Student: The target is the redox-sensitive transcriptional activator SoxR from Streptosporangiales: MTPDITIGELADRSGVPHSALRFYESQGLIHSRRTAGNQRRYVRATLRRVAFIRAAHHLGIPLSRVGEVLALLPSDGAPTREFWERASQCWSADIDSRIDRLERMRDRFTRCAGCGCLSFDGCALLD

The starting design is a 65-residue minibinder: RTLRELYREFRERIFEEVWELAEAIDDDDDSPETSRRKQRALDRALDRAEIAMSAILAAMVRERR

In silico complex, binder last:
Amino acid sequence: MTPDITIGELADRSGVPHSALRFYESQGLIHSRRTAGNQRRYVRATLRRVAFIRAAHHLGIPLSRVGEVLALLPSDGAPTREFWERASQCWSADIDSRIDRLERMRDRFTRCAGCGCLSFDGCALLD
Amino acid sequence: RTLRELYREFRERIFEEVWELAEAIDDDDDSPETSRRKQRALDRALDRAEIAMSAILAAMVRERR
């Protein structure tokens, strides 16, 4: 079995500060166990979980959505390539939907500004 | 090719590149220096992606004005 790592090793190898790792743990995104000396330890698979969290969050995925996906893995499981591919496809669809919504809002404001109409009552584009 | 299509295509490439860099981090044989180098590579890729995606999104918002 691969030995557990300390929070210092996790931070050093993942490139994530201690405070961010503690925050991830508080959100249920990563998991630790305590030694007899009350020191945090993480399975090595946590390295890839942290990298996965960082990647998704930088790409605009809220941590709550990342957490929903990670909950499909065992708490000591690392994301696989297949897992990443499925998650990224889901998130791509979510991002595209949000872009569609923003573009519809922009178009509605442009038309309202152009016609001088500020009333939403007669605007059929407000679904 | 539209900005929306460019954004989607760029995003897909980012997902692939980021996975490759993230997968490489989990190498048991890495020295501490090698591990830090891989982390910096991932950091740089994520920073560049965020900047590029933000720029494309801003252009899409301005396209219809």
């Amino acid at each position: 079995m691969t030995p557990d790592i300390t929070i210092g090793e996790l931070a050093d190898r993942s490139g994530v500060p201690h405070s961010a790792l503690r925050f991830y743990e508080s959100q249920g995104l990563i998991h630790s166990r305590r030694t007899a000396g009350n020191q945090r330890r993480y399975v090595r698979a946590t390295l890839r979980r942290v990298a996965f969290i960082r990647a998704a969050h930088h790409l605009g995925i809220p941590l709550s959505r990342v957490g929903e996906v990670l909950a499909l893995l065992p708490s000591d499981g690392a994301p696989t390539r297949e897992f990443w591919e499925r998650a990224s496809q889901c998130w791509s669809a979510d991002i595209d939907s949000r872009i569609d919504r923003l573009e519809r809002m922009r178009d509605r404001f442009t038309r309202c500004a152009g016609c001088g109409c500020l009333s939403f009552d007669g605007c059929a584009l407000l679904d | 090719r539209t900005l929306r299509e460019l954004y989607r295509e760029f995003r897909e490439r980012i997902f692939e590149e980021v996975w490759e860099l993230a997968e490489a981090i989990d190498d048991d044989d890495d020295s501490p220096e090698t591990s830090r180098r891989k982390q910096r590579a991932l950091d740089r890729a994520l920073d560049r992606a965020e900047i590029a995606m933000s720029a494309i999104l801003a252009a899409m918002v301005r396209e219809r004005r």

How does it sit?

Tutor: Two helices joined by an acidic loop lie against SoxR. Binder F15, V18 and W19 gather around target W84, while binder R4, R8 and R11 pair with target D96, D100 and E103. The second helix runs from target R13 past H58 to R106. All structures and shifts in binding here are computed, with no measurement to confirm them.

Student: The first step makes binder substitutions D28E and Q39F. D28 forms a salt bridge with target R44; Q39 touches target R13, S14 and G15 and hydrogen-bonds to R13 and R54. What happens?

Tutor: The calculation strongly favors the pair, which gives the new parent sequence. F39 reaches target L47, V50 and A51, while E28 only grazes R44. Covering that nonpolar patch probably outweighs the lost polar bonds.

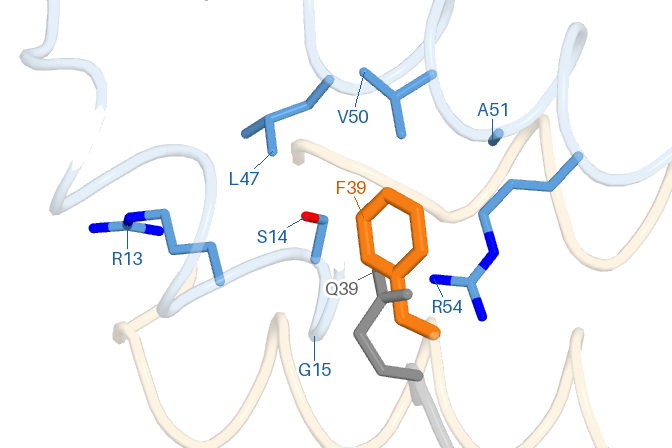
Binder Q39F near target R13, L47, V50 and A51, with the old side chain gray, the new one orange and target residues blue. Here and below, any dashes link polar atoms that lie close in one sampled model; a bond that most other predictions lack is treated as absent in the text.

Student: Next come A22Y, D27P and L46A. A22 skims target R48 and A51, D27 has a backbone hydrogen bond to R44, and L46 rests on A55 and H58.

Tutor: These are favored and carried forward. Y22 spreads over target R48, A51, F52 and P79; P27 lies against R44, L47 and R48; A46 meets H58 and L59. Fuller packing may explain it, though the credit is shared.

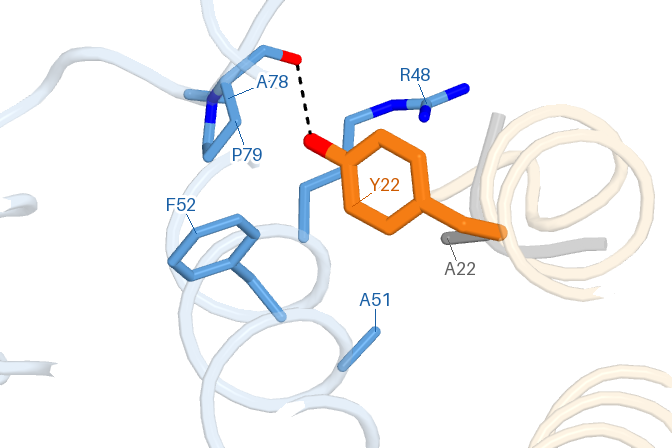
Binder A22Y beside target R48, A51, F52 and P79.

Student: What about Y7H, S35R and F39M? Y7 lies on target I95 and I99, S35 hydrogen-bonds to the R13 backbone, and F39 covers the L47 patch.

Tutor: They are strongly disfavored, so the parent sequence stands. No reliable binding arrangement emerges, leaving no contacts to interpret. Arginine beside target R13 could bring crowding and repulsion.

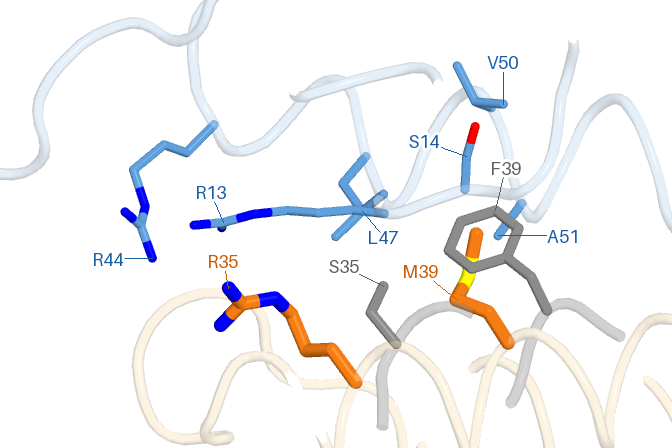
Binder F39M and S35R near target R13, L47, V50 and A51.

Student: And I25L with D30H? These loop residues make backbone hydrogen bonds to target R48 and R13, respectively.

Tutor: The calculation disfavors them, and both are dropped. L25 keeps its bond, but H30 loses its own, as does binder V61 with target R106. The loop may hold R13 less well.

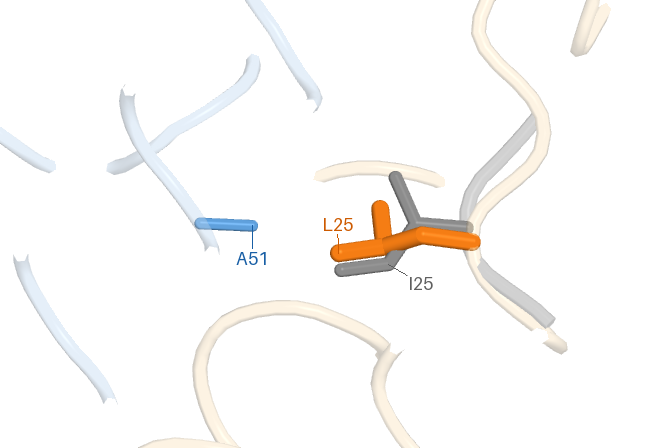
Binder I25L near target A51.

Student: At the tail, E63 brushes target R106 and R64 leans on it. What do E63N and R64P do?

Tutor: They are neither favored nor disfavored, and the parent sequence stays. P64 still meets target R106, while N63 has no lasting partner. These side chains seem to matter little.

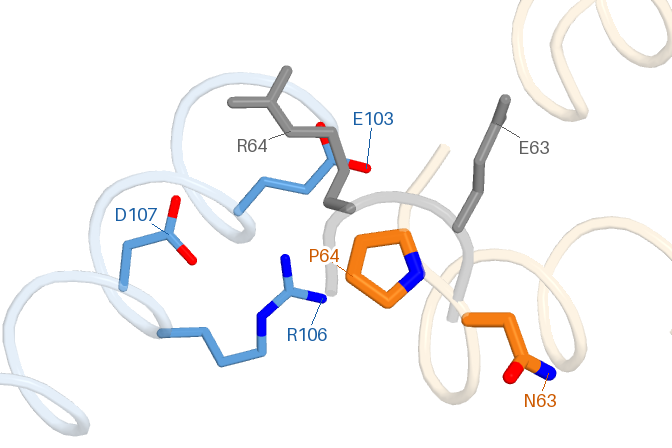
Binder R64P and E63N near target E103, R106 and D107.

Student: Now D43T and E50H. D43 forms a salt bridge with target R54, and E50 lies against H58.

Tutor: This pair is favored and joins the parent sequence. T43 settles on target H58; H50 touches L59 and G60 and hydrogen-bonds to the L59 backbone. A closer fit there apparently compensates for the salt bridge.

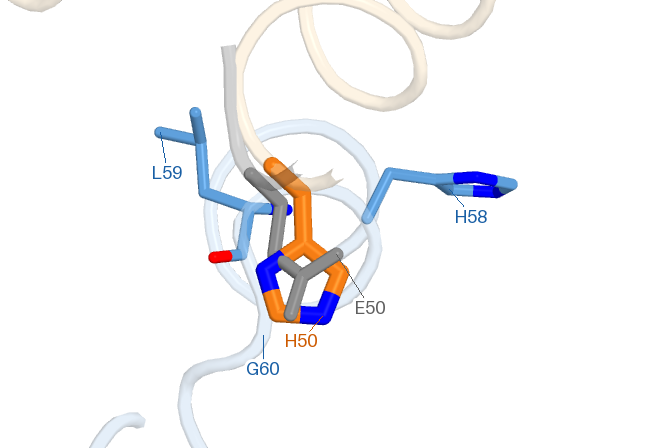
Binder E50H beside target H58, L59 and G60.

Student: How about S35K and E63P? S35 is bonded to the target R13 backbone, and E63 just reaches R106.

Tutor: Both are discarded, being strongly disfavored together, with no dependable placement of the binder. Both long, positive replacements for S35 accompany this result, suggesting a need for something small, though neither comes alone.

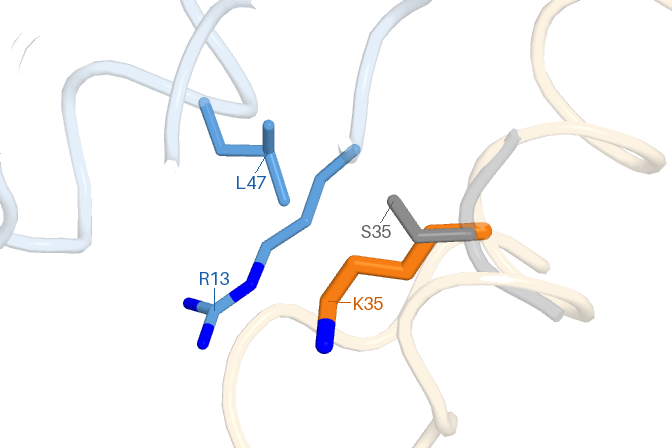
Binder S35K near target R13 and L47.

Student: Then Y7F and E23P? Y7 covers target I95 and I99, and E23 makes a backbone hydrogen bond to R48.

Tutor: The calculation strongly disfavors them, so nothing is kept. Those contacts survive, although binder E16 loses its salt bridge to target R81. The contacts explain little; proline may strain the end of the first helix.

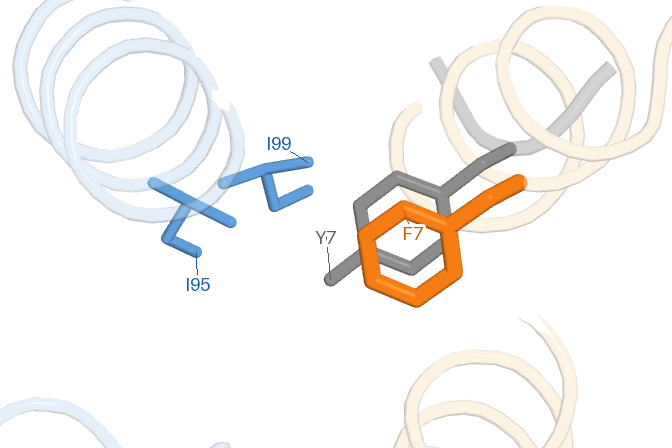
Binder Y7F beside target I95 and I99.

Student: Take I25S and A46L. I25 has its backbone bond to target R48, and A46 sits against A55, H58 and L59.

Tutor: Strongly disfavored, they leave the parent sequence unchanged. S25 keeps the bond, and L46 trades target L59 for R54. Binder Y22 loses its F52 contact and its R48 hydrogen bond, so leucine may be nudging the helices out of place.

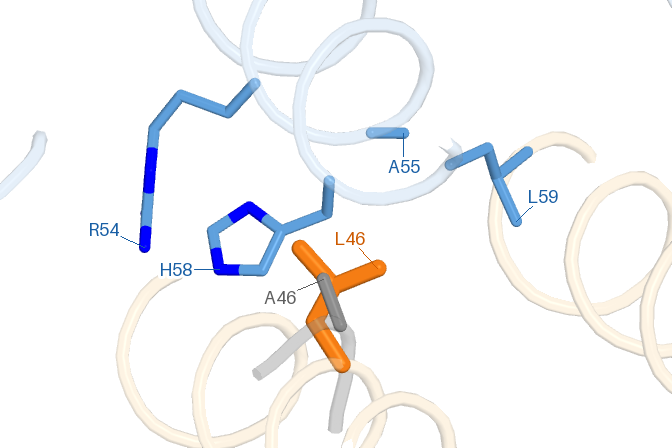
Binder A46L among target R54, A55, H58 and L59.

Student: Suppose A46L, in that same spot, comes with E28L and R36K. E28 hydrogen-bonds to target T2, and R36 grips D12 and R13.

Tutor: This set is also strongly disfavored and set aside. L28 loses target T2; K36 keeps the D12 salt bridge but not the bond to its backbone. L46 retains alanine's partners, yet binder F39 leaves target V50, perhaps reflecting crowding.

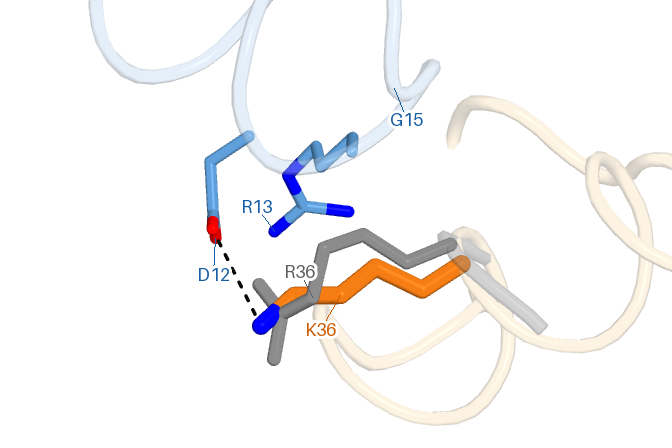
Binder R36K near target D12, R13 and G15.

Student: And A46L with F39M, where F39 touches target S14, L47, V50 and A51?

Tutor: The calculation strongly disfavors that too, and the parent sequence holds. M39 misses target V50, plausibly covering less than a ring does. L46 keeps its neighbors, but as in both preceding steps, binder Y22 loses its bond to target R48. That implicates leucine without isolating it.

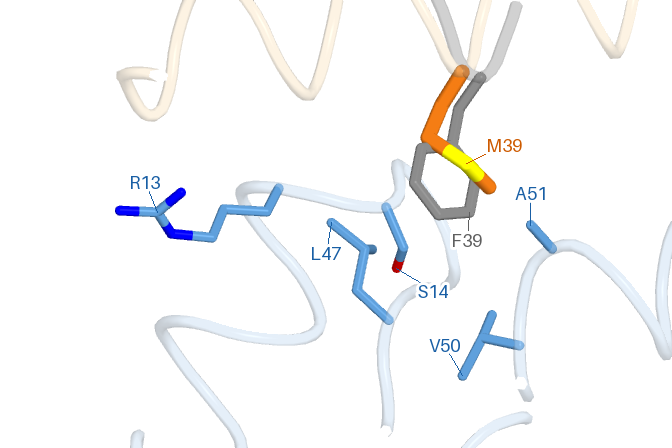
Binder F39M near target S14, L47, V50 and A51.

Student: What of V18M, M53L and R64P? V18 touches target L59 and W84, M53 grazes L59, and R64 now has no stable partner.

Tutor: The trio is favored and becomes part of the parent sequence. M18 lies between target A55 and W84, while L53 and P64 make little or no contact. Methionine's reach is a plausible, unproven cause.

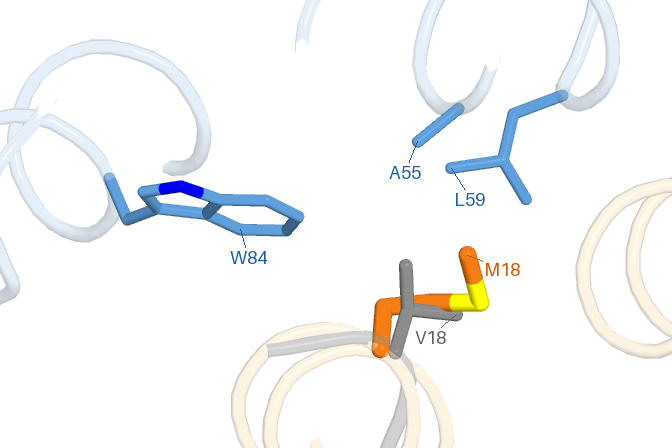
Binder V18M among target A55, L59 and W84.

Student: Next are M18D, T43H and A46I. M18 touches target A55 and W84, T43 meets H58, and A46 adjoins A55, H58 and L59.

Tutor: They are strongly disfavored and go no further. D18 hydrogen-bonds to target H58, H43 to the S14 backbone, and I46 shifts from L59 to R54. The new bonds probably cannot repay a charge in nonpolar surroundings and extra bulk at 46.

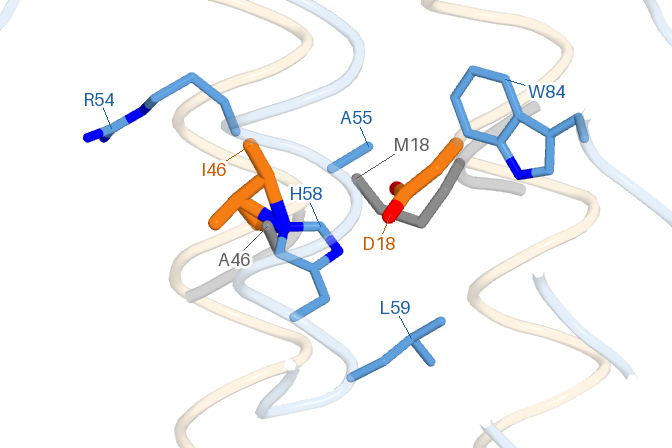
Binder A46I and M18D near target A55, H58, L59 and W84.

Student: How do Y22I and V61L fare? Y22 touches target R48, A51, P79 and W84, hydrogen-bonding to R48 and P79; V61 skims L102 and R106.

Tutor: The calculation favors them, and both are retained. I22 fits against target A51, A55 and W84, and L61 against L102 and E103. Binder I14 and F15 regain target L59. Compact nonpolar packing seems able to replace tyrosine's hydrogen bonds.

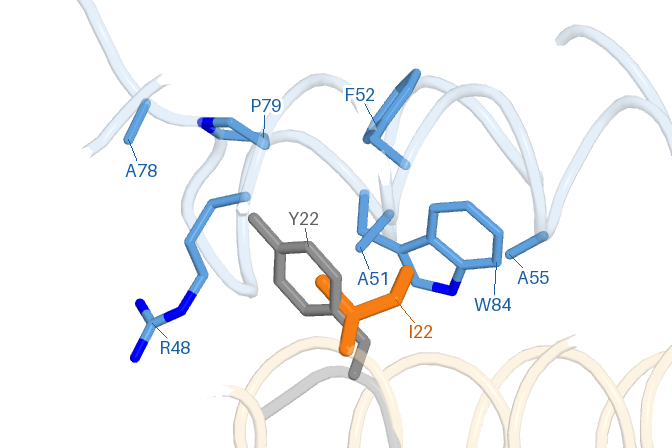
Binder Y22I near target R48, A51, A55, P79 and W84.

Student: Consider F15T and W19N. F15 contacts target L59, W84, S88 and W91, while W19 spans P79, T80, R81 and W84.

Tutor: These are strongly disfavored and not adopted. T15 loses target L59 and W91, and N19 loses P79 and T80. Small polar side chains likely leave too much of this surface uncovered.

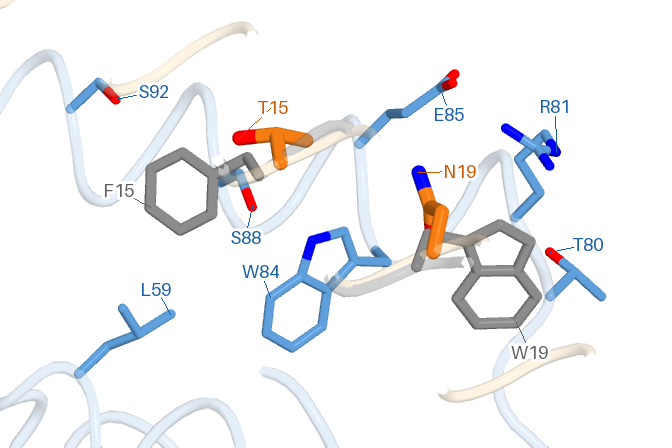
Binder F15T and W19N near target L59, T80, R81, W84 and S88.

Student: And P32I with R62K? P32 rests on target R13, and R62 only brushes R106.

Tutor: The calculation has no preference, so the parent sequence remains. I32 adds target D12, binder R36 loses its D12 salt bridge, and K62 stays peripheral. The changes may cancel.

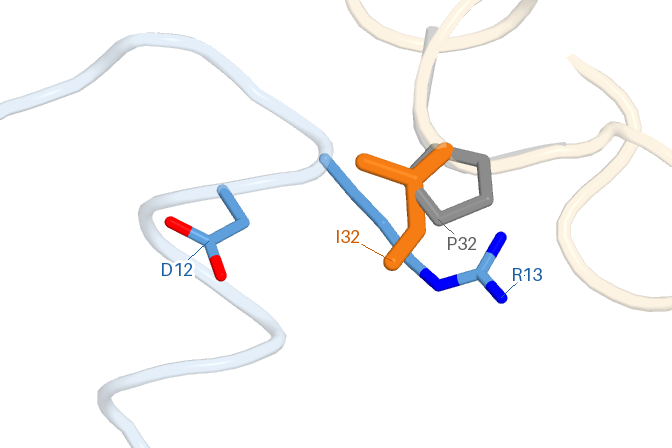
Binder P32I beside target D12 and R13.

Student: Which design comes out best?

Tutor: The one completed by Y22I and V61L, strongly favored by the calculation over the start: RTLRELYREFRERIFEEMWELIEAIDPEDDSPETSRRKFRALTRAADRAHIALSAILAAMLREPR

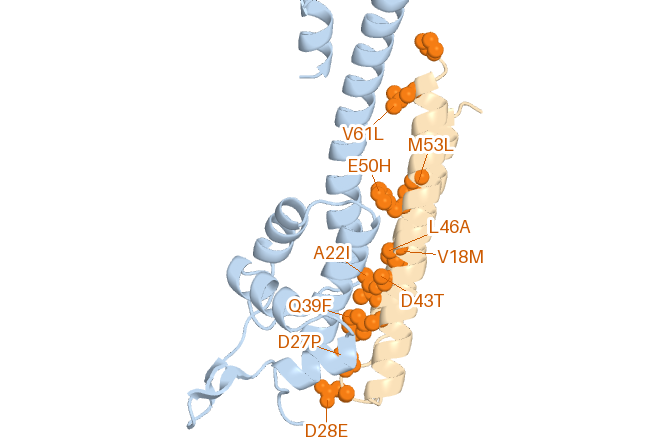
The whole final complex, with the target pale blue, the binder pale orange and side chains that differ from the start as orange spheres.

Student: So what does this target want?

Tutor: The predictions favor broad nonpolar coverage: aromatic binder residues at 15 and 19 around target W84, methionine at 18 and isoleucine at 22 near A55, and phenylalanine at 39 over L47, V50 and A51. Binder Y7, L57 and L61 cover target I95, I99 and L102, while T43, a small A46 and H50 suit H58 and L59. Binder arginines at 4, 8, 11 and 36 meet target acids, and the loop backbone holds target R13, R44 and R48.

Since substitutions always come in groups, individual rules remain inferences. The predictions argue against bulk at binder 46, long positive side chains at 35, charge at 18, proline at 23, and giving up the rings at 15, 19 or 39.